The target was a bacterial arginine repressor, with the sequence: MKNRRHEAILEIITEQPVATQELLITLLGERGIKTTQATLSRDIQQLSLVKQRDENGVYRYSLPAAAAAEKSLFEEAVISVDYAMNTIVLKCRAGMAQGTCAAIDSVEHQGIVGTIAGDDTIFILVRSEADAKKLSKKFRSELFPRR

The starting design was an 89-residue minibinder: MTREERRRAVKALLIQRVADGVSRLEEYRRRGASPEIIAEQEELIERYWNLLEAINANPDASELQLALAEVLIAGLDRRERALARRARR

The predicted pose of the binder on its target:
């Protein structure tokens, strides 16, 4: 199935550098996907794959747009983390607070009494200012690792 | 589900979304969709791919980071469905 082959191609090129169709055919074969060079050339065109240098200077197949991705993953959701007394405050981009709060709730965090989310703001109630400071620092390290 | 199992699942989902997004883009081009529809689908592919690269580059992604990636994927899925509705007529 073409979609299954495309998914395998994408999986392979994200796991290791691949610069030739011959290597890609070999790696696909190791996954039980037999293909020809003609078929693979068509797949490369359909997926819009190009060869370009990655961050380490290695030529490899990738999507053209991938070269521009330098933002923190989560800045599309969360703007800042702060606290006041025993309340942690997350500021989110518009419409992101409820989903972000659900993500926080899905992970066990000791000491959270409760949470509430609006459109762009999450309040997290904890039992002390020391707990708020500690958990805020943990959230900052996870959400903004490059800072 | 373990953190590593969750990470693999998020990567697999993103790979599927990129492949499906490319197929949608090909269909839109074949049917002569407007430049706006084409550009929006191209942007969606780019965003799915950027998430995939970010997860792939972070083998130690925390449970929270993975849960938030899932939220971002769901948002992109909603945008892609809305685009598909606009493209149909």
């Amino acid at each position: 199935m073409k979609n299954r082959r495309h998914e395998a191609i994408l999986e392979i090129i994200t796991e290791q550098p691949v610069a030739t169709q011959e290597l890609l055919i070999t790696l696909l074969g190791e996954r039980g996907i037999k293909t020809t060079q003609a078929t693979l050339s068509r797949d490369i065109q359909q997926l819009s794959l190009v060869k370009q240098r990655d961050e380490n200077g290695v030529y490899r197949y990738s999507l053209p747009a991938a070269a521009a991705a330098e933002k923190s993953l989560f800045e599309e959701a969360v703007i800042s983390v702060d606290y006041a007394m025993n309340t942690i405050v997350l500021k989110c981009r518009a419409g992101m607070a409820q989903g972000t709060c659900a993500a926080i709730d899905s992970v066990e965090h000791q000491g959270i009494v409760g949470t509430i989310a609006g459109d762009d703001t999450i309040f997290i109630l904890v039992r002390s200012e020391a707990d708020a400071k500690k958990l805020s620092k943990k959230f900052r390290s996870e959400l903004f690792p490059r800072r | 589900m373990t953190r590593e199992e969750r990470r693999r699942a998020v990567k697999a989902l993103l790979i599927q979304r990129v492949a499906d997004g490319v197929s949608r883009l090909e269909e839109y081009r074949r049917r002569g969709a407007s430049p706006e529809i084409i550009a929006e689908q191209e942007e969606l592919i780019e965003r799915y791919w950027n998430l995939l690269e970010a997860i792939n580059a972070n083998p130690d992604a925390s449970e929270l980071q993975l849960a938030l990636a899932e939220v971002l994927i769901a948002g992109l899925d909603r945008r892609e469905r809305a685009l598909a509705r606009r493209a149909r007529r």

The site had two parts. Binder helix 1 and part of helix 2 lay against target Glu7, Leu10, Thr14, Gln46 and Leu47. The rest of helix 2, with helix 3, met a largely hydrophobic target surface that included Leu73, Phe74, Ala103, Ile104 and Phe139. All structures and outcomes described here were predicted by computation, not measured. Each design was compared with its parent sequence, the best found up to that point, and all substitutions were in the binder.

## Design 1: position 54

The first design had glutamate in place of Ala54, a helix 2 residue that rested against target Leu73. The substitution was computed to be favorable and entered the parent sequence. Glu54 formed a salt bridge with target Arg146, which suggested that the gain came from reaching a charge that alanine could not engage.

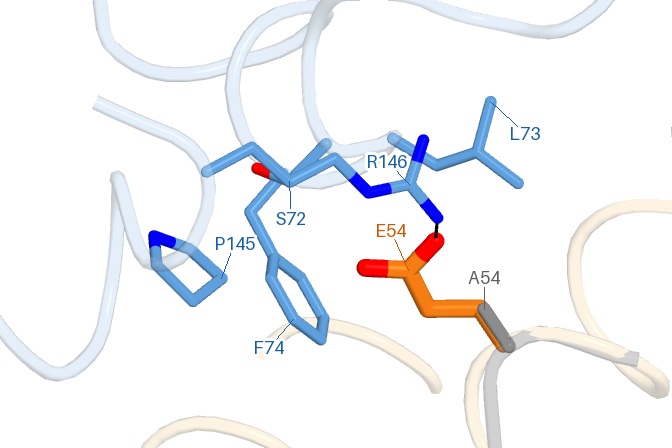
Glutamate (orange) in place of Ala54 (gray), with target residues including Leu73 and Arg146 in blue. Throughout, dashed lines are the polar contacts of just the one model drawn; the text follows the consensus of the predictions, so the two can differ.

## Design 2: position 67

Arginine was put in place of Ala67, which touched target Ala103 from helix 3. No clear change was predicted, and the parent sequence stood. Arg67 kept that contact and hydrogen-bonded to target Ser106, but binder Trp49 lost target Ile13 and Ser62, perhaps offsetting the gain.

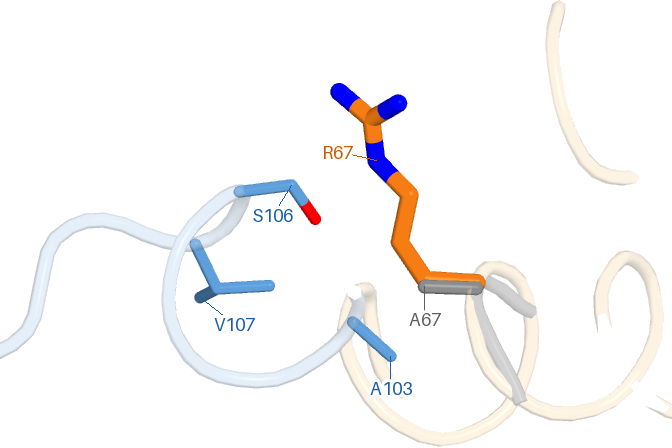
Arginine in place of Ala67, beside target Ala103, Ser106 and Val107.

## Design 3: positions 20 and 72

This design combined asparagine in place of Asp20 with phenylalanine in place of Leu72. Asp20 had hydrogen-bonded to target Asn3, close to the like charge of target Glu7, while Leu72 had contacted target Phe74. The pair was expected neither to help nor to hurt and was not kept. Asn20 had no stable partner, whereas Phe72 spanned target Phe74, Ala77 and Met96. Reduced repulsion and broader packing may have balanced the lost hydrogen bond.

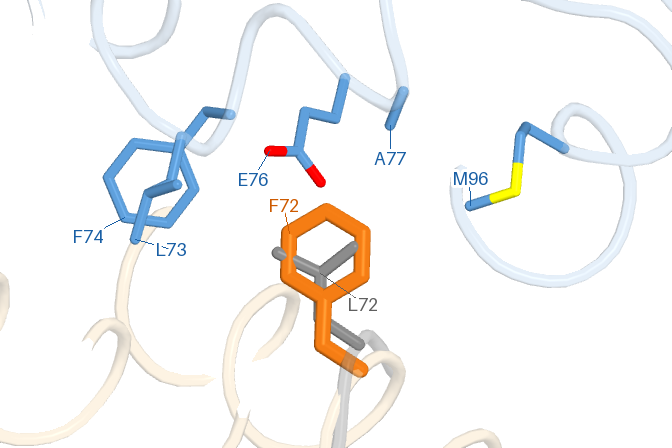
Phenylalanine in place of Leu72, with target Phe74, Ala77 and Met96.

## Design 4: position 67

Lysine was tried in place of Ala67, the neighbor of target Ala103. The computed effect was neutral, so alanine stayed. Like arginine, lysine reached target Ser106 as well as Ala103; the position apparently had room for a long cationic side chain without rewarding it.

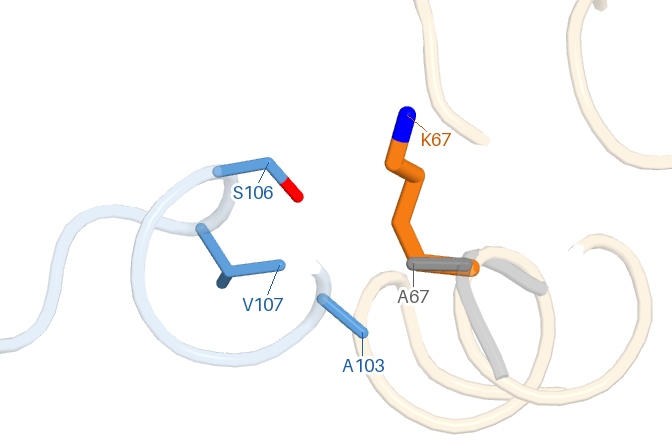
Lysine in place of Ala67, near target Ala103 and Ser106.

## Design 5: positions 46 and 56

Helix 2 received leucine in place of Glu46, which lay against target Ala66, and histidine in place of Asn56, which hydrogen-bonded to the backbone of target Thr14. Together they were expected to help, and both were carried forward. His56 preserved the backbone bond and added contact with target Glu15, while Leu46 only grazed target Leu63 and Pro64. The ring's broader contact was a plausible cause, although neither substitution was tested alone.

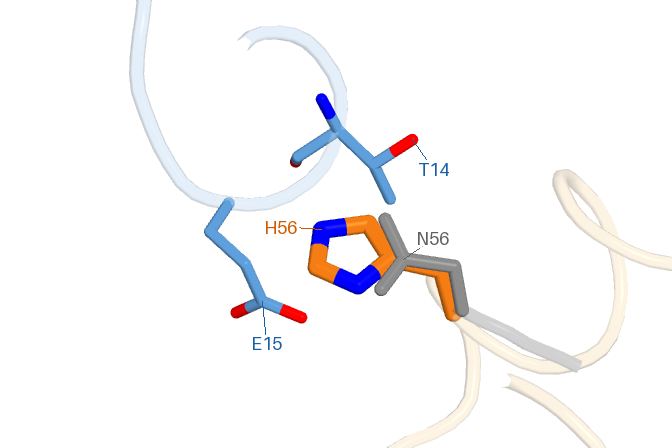
Histidine in place of Asn56, with target Thr14 and Glu15.

## Design 6: position 68

Tryptophan was introduced in place of Leu68, which sat on helix 3 among target Phe74, Ala77 and Thr100. This was computed to be unfavorable, and leucine was retained. Trp68 kept those partners and added target Val78, so lost contacts did not explain the result. The indole may have been too bulky for the space.

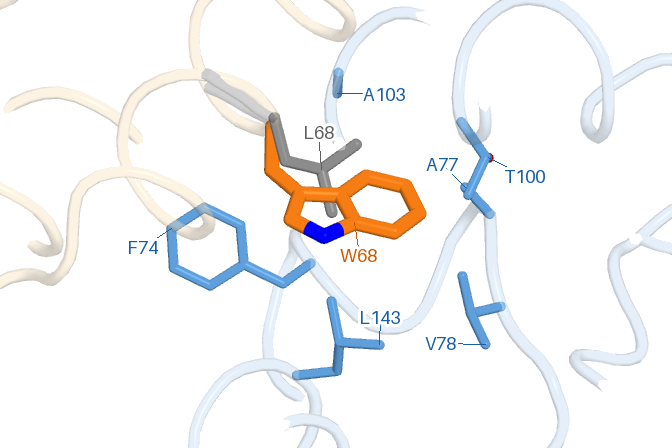
Tryptophan in place of Leu68, among target Phe74, Ala77, Val78 and Thr100.

## Design 7: positions 63 and 64

At the start of helix 3, aspartate stood in place of Glu63 and phenylalanine in place of Leu64. Glu63 had touched target Val107, and Leu64 had nestled among target Ala103, Ile104, Phe139 and Glu142. The prediction was essentially unchanged, and neither was adopted. Both residues kept their partners, with Phe64 also reaching target Leu143, suggesting that this patch tolerated a larger hydrophobic group.

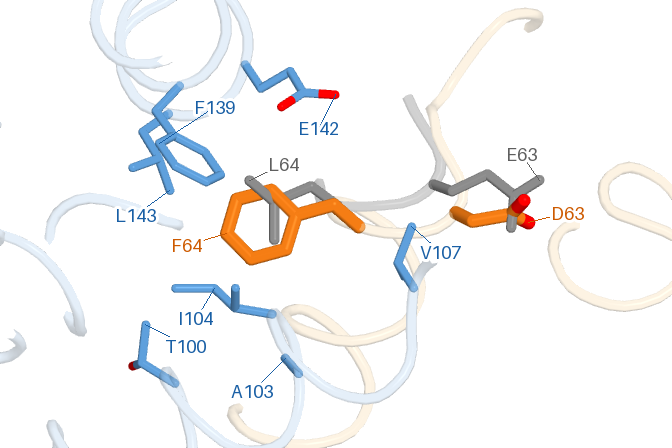
Aspartate in place of Glu63 and phenylalanine in place of Leu64, near target Val107, Phe139 and Leu143.

## Design 8: position 69

Leucine was put in place of Ala69, a helix 3 residue that only brushed target Phe74. The substitution was expected to hurt badly and was discarded. Leu69 made fuller contact with that ring, but binder Ala19 lost target Glu7 and binder Leu64 lost target Ala103. The added bulk may have disturbed the seating of both helices.

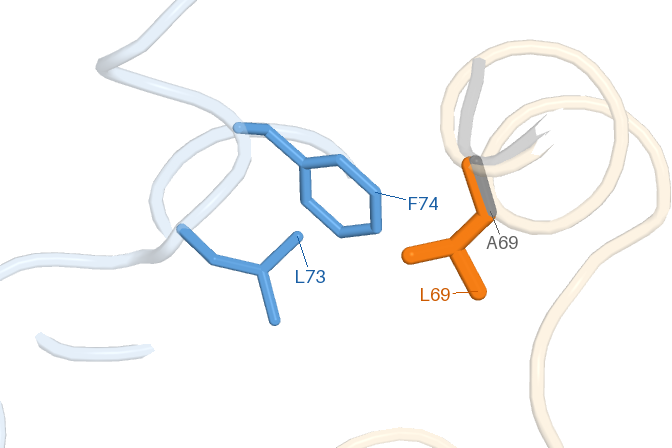
Leucine in place of Ala69, beside target Leu73 and Phe74.

## Design 9: positions 19 and 26

Helix 1 carried valine in place of Ala19 and histidine in place of Glu26. Ala19 had touched target His6 and Glu7; Glu26 had formed a salt bridge with target Lys2 and a hydrogen bond with target Gln46. Computed to be unfavorable, the pair was dropped. Val19 added target Asn3, and His26 bonded to the backbone of target Gln46, but the salt bridge disappeared, as did another between binder Lys11 and target Glu15. These lost charge pairs probably contributed.

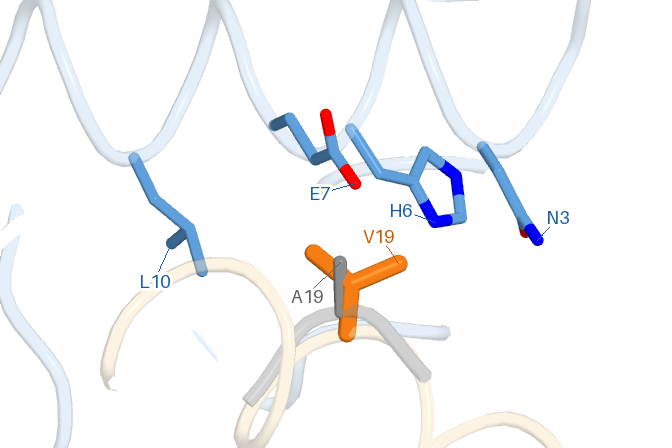
Valine in place of Ala19, with target Asn3, His6 and Glu7.

## Design 10: position 64

Methionine was tried in place of Leu64, which contacted target Ala103, Ile104, Phe139 and Glu142. It was computed to make little difference, and leucine remained. Met64 exchanged target Ala103 for Leu143, apparently an even trade of hydrophobic contacts.

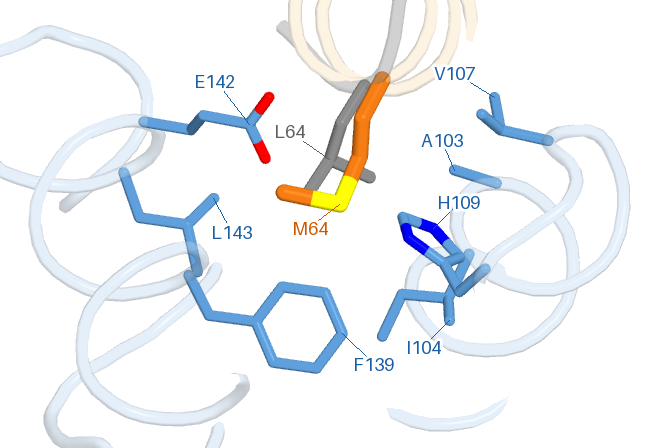
Methionine in place of Leu64, among target Ile104, Phe139 and Leu143.

## Design 11: positions 54 and 64

Glutamine in place of Glu54, the partner of target Arg146, was paired with proline in place of Leu64, which lay on the patch around target Ile104 and Phe139. The combination was computed to be strongly unfavorable and was rejected. Gln54 bonded to the backbone of target Lys71 and Leu73 but made no salt bridge, and Pro64 merely skimmed target Val107 and Leu143. Binder Ser62 also lost its hydrogen bond to target Glu142. Both the missing charge and the vacated patch could have mattered.

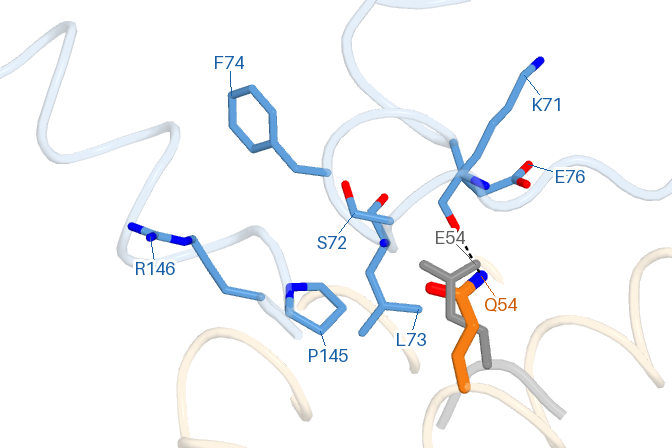
Glutamine in place of Glu54, near target Lys71, Leu73 and Arg146.

## Design 12: positions 22 and 49

This design had lysine in place of Val22, which touched target Gln46 and Leu47, and glutamine in place of Trp49, which covered target Leu10, Ile13 and Leu63. They were expected to hurt severely, and neither was kept. Both new residues hydrogen-bonded to target Ser48, and Lys22 also bonded to the backbone of target Gln45 and Gln46, while helix 1 contacts shifted. Polar bonds seemed a poor replacement for hydrophobic packing here.

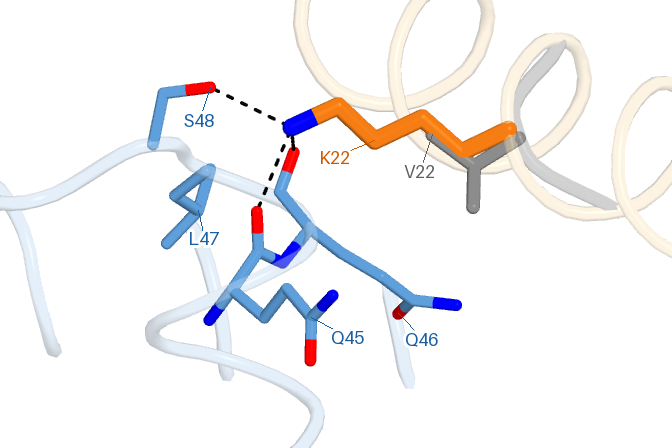
Lysine in place of Val22, near target Gln45, Gln46 and Ser48, with the old binder overlaid on the new pose.

## Design 13: positions 6 and 15

Helix 1 received threonine in place of Arg6, which grazed target Ser106, and methionine in place of Ile15, which rested on target Glu7 and Glu11. The computed effect was unfavorable, leaving the parent sequence unchanged. Thr6 made no lasting contact, and Met15 traded target Glu7 for Thr14. Branched isoleucine may have fitted better, but the two effects could not be separated.

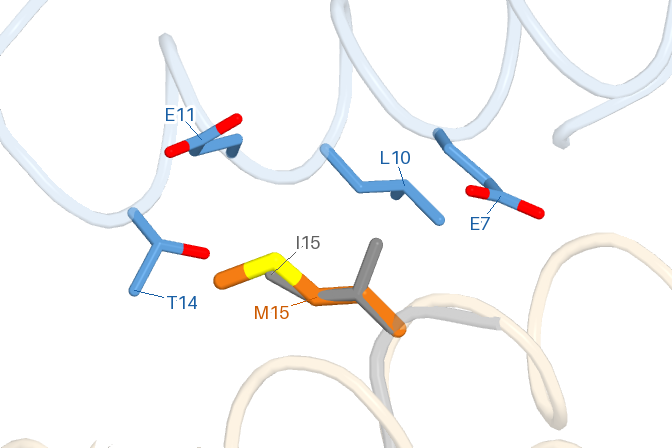
Methionine in place of Ile15, with target Glu7, Glu11 and Thr14.

## Design 14: positions 18 and 19

Tryptophan in place of Val18 accompanied glutamine in place of Ala19. The valine had contacted target Leu10, and the alanine target His6 and Glu7. This design was computed to be highly unfavorable and was set aside. Trp18 lay instead on target Gln46 and Leu47, while Gln19 touched target Lys2 and hydrogen-bonded to target His6. Binder Lys11, Ile15 and Gln16 all lost contacts, as though the larger side chains had displaced helix 1.

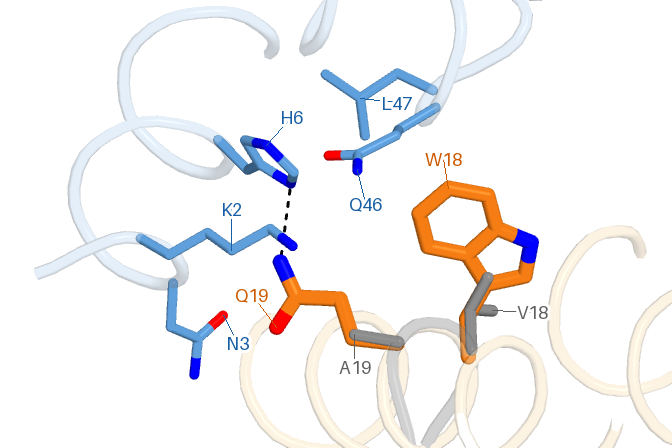
Tryptophan in place of Val18 and glutamine in place of Ala19, near target His6, Gln46 and Leu47, with the old binder overlaid on the new pose.

## Design 15: positions 6 and 26

Two charges were reversed, with glutamate in place of Arg6 and arginine in place of Glu26. Arg6 had scarcely reached target Ser106, whereas Glu26 had bonded to target Lys2 and Gln46. The changes were expected to hurt and were not retained. Glu6 had no stable target partner, and Arg26 still touched target Gln46 but made neither bond. As with histidine at position 26, removing the acid beside target Lys2 was a likely cost.

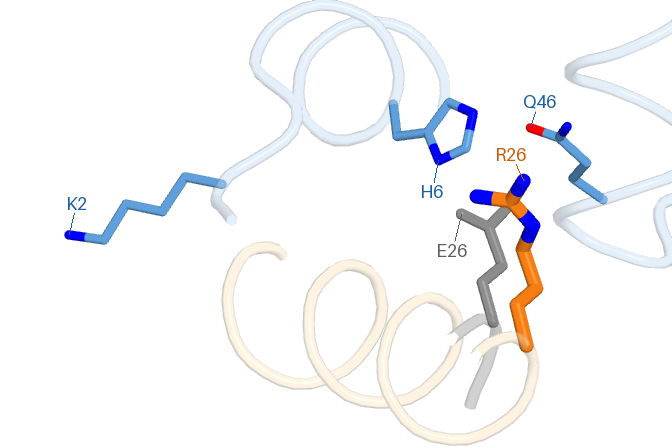
Arginine in place of Glu26, with target Lys2, His6 and Gln46.

## Design 16: positions 16 and 75

Arginine was put in place of Gln16, which lay against target Glu7, and aspartate in place of Gly75, a helix 3 residue without persistent target contact. The pair was computed to be favorable and joined the parent sequence. Arg16 stayed against target Glu7, Asp75 reached target Met96, and binder Leu72 gained contact with target Glu76. Arginine may have complemented the nearby acid, though no salt bridge appeared, and replacing glycine may have steadied the helix. Neither could be credited alone.

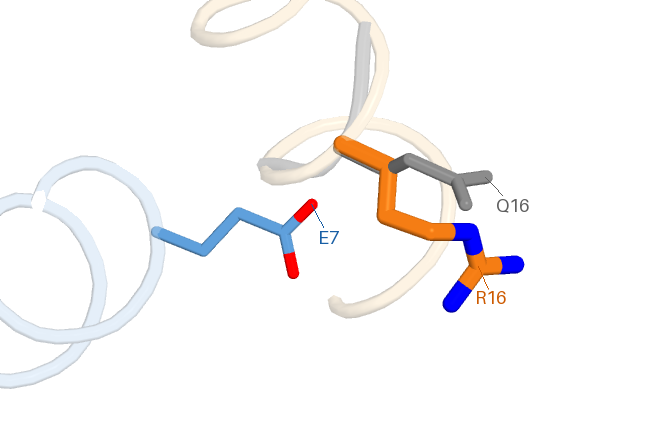
Arginine in place of Gln16, beside target Glu7.

## Design 17: positions 22 and 67

Glutamate in place of Val22, which contacted target Gln46 and Leu47, was combined with leucine in place of Ala67, next to target Ala103. These were expected to hurt, so the parent sequence stood. Glu22 hydrogen-bonded to target Ser48 but lost target Gln46, Leu67 gained no partners, and binder Trp49 lost target Leu10. Since position 67 had tolerated long side chains, the charge at 22 was the likelier cause.

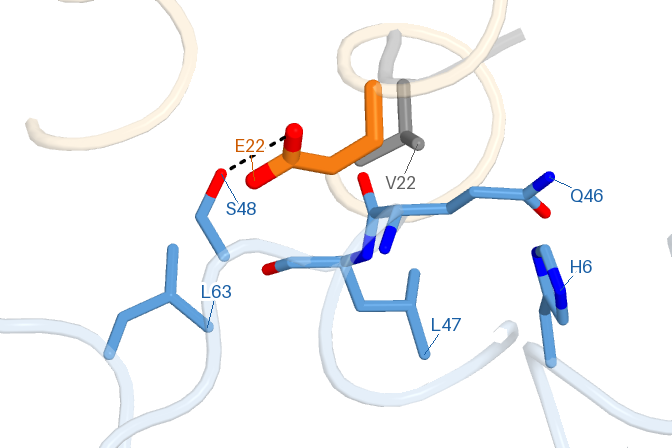
Glutamate in place of Val22, near target Gln46, Leu47 and Ser48.

## Design 18: position 53

Tyrosine was introduced in place of Glu53, a helix 2 residue in marginal contact with target Ser62. It was computed to be unfavorable and was not adopted. Tyr53 found no consistent target partner, while binder Trp49 lost target Ile13 and binder His56 lost target Glu15. The cost therefore appeared to be indirect.

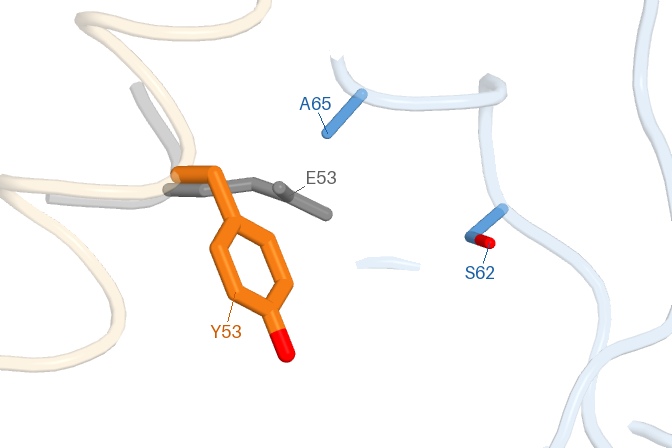
Tyrosine in place of Glu53, with target Ser62 and Ala65.

## The final design and the preferences of the target

Design 16 was the best overall and was computed to be far more favorable than the start. It carried Arg16, Leu46, Glu54, His56 and Asp75, and its interface was predicted with confidence.

Its sequence was: MTREERRRAVKALLIRRVADGVSRLEEYRRRGASPEIIAEQEELILRYWNLLEEIHANPDASELQLALAEVLIADLDRRERALARRARR

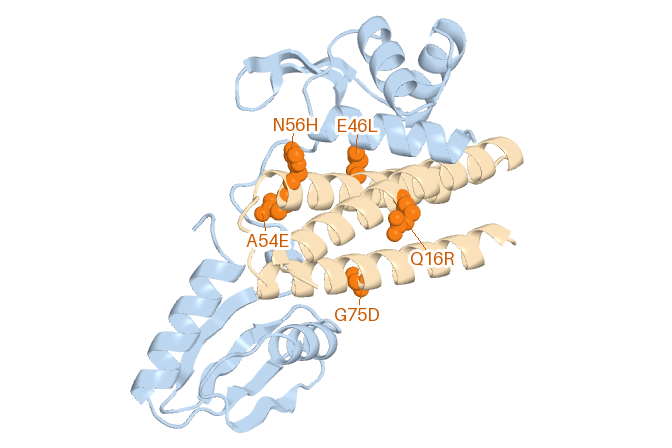
The final complex, with the target pale blue, the binder pale orange and the side chains that differ from the start as orange spheres.

The predictions favored a binder with closely fitted hydrophobic side chains on both parts of the site. Binder Ile15, Val18, Val22 and Trp49 covered the surface around target Leu10 and Leu47, while binder Leu64 and Leu68 occupied the region from target Phe139 to Phe74. Position 64 accepted methionine or phenylalanine, but leucine was preferred to tryptophan at 68.

Around these residues, the predictions favored an acid at 54 facing target Arg146, the only gain isolated by a single substitution. Paired substitutions gave less direct support to an acid at 26 facing target Lys2, to histidine at 56 with leucine at 46, and to arginine at 16 with aspartate at 75.

They disfavored enlarging Ala69 to leucine and placing tyrosine at 53. Combined changes also argued against bulk at 18 and 19, charge at 22, glutamine at 49 and proline at 64. Additional contacts alone, as at position 67, were not enough to improve predicted binding.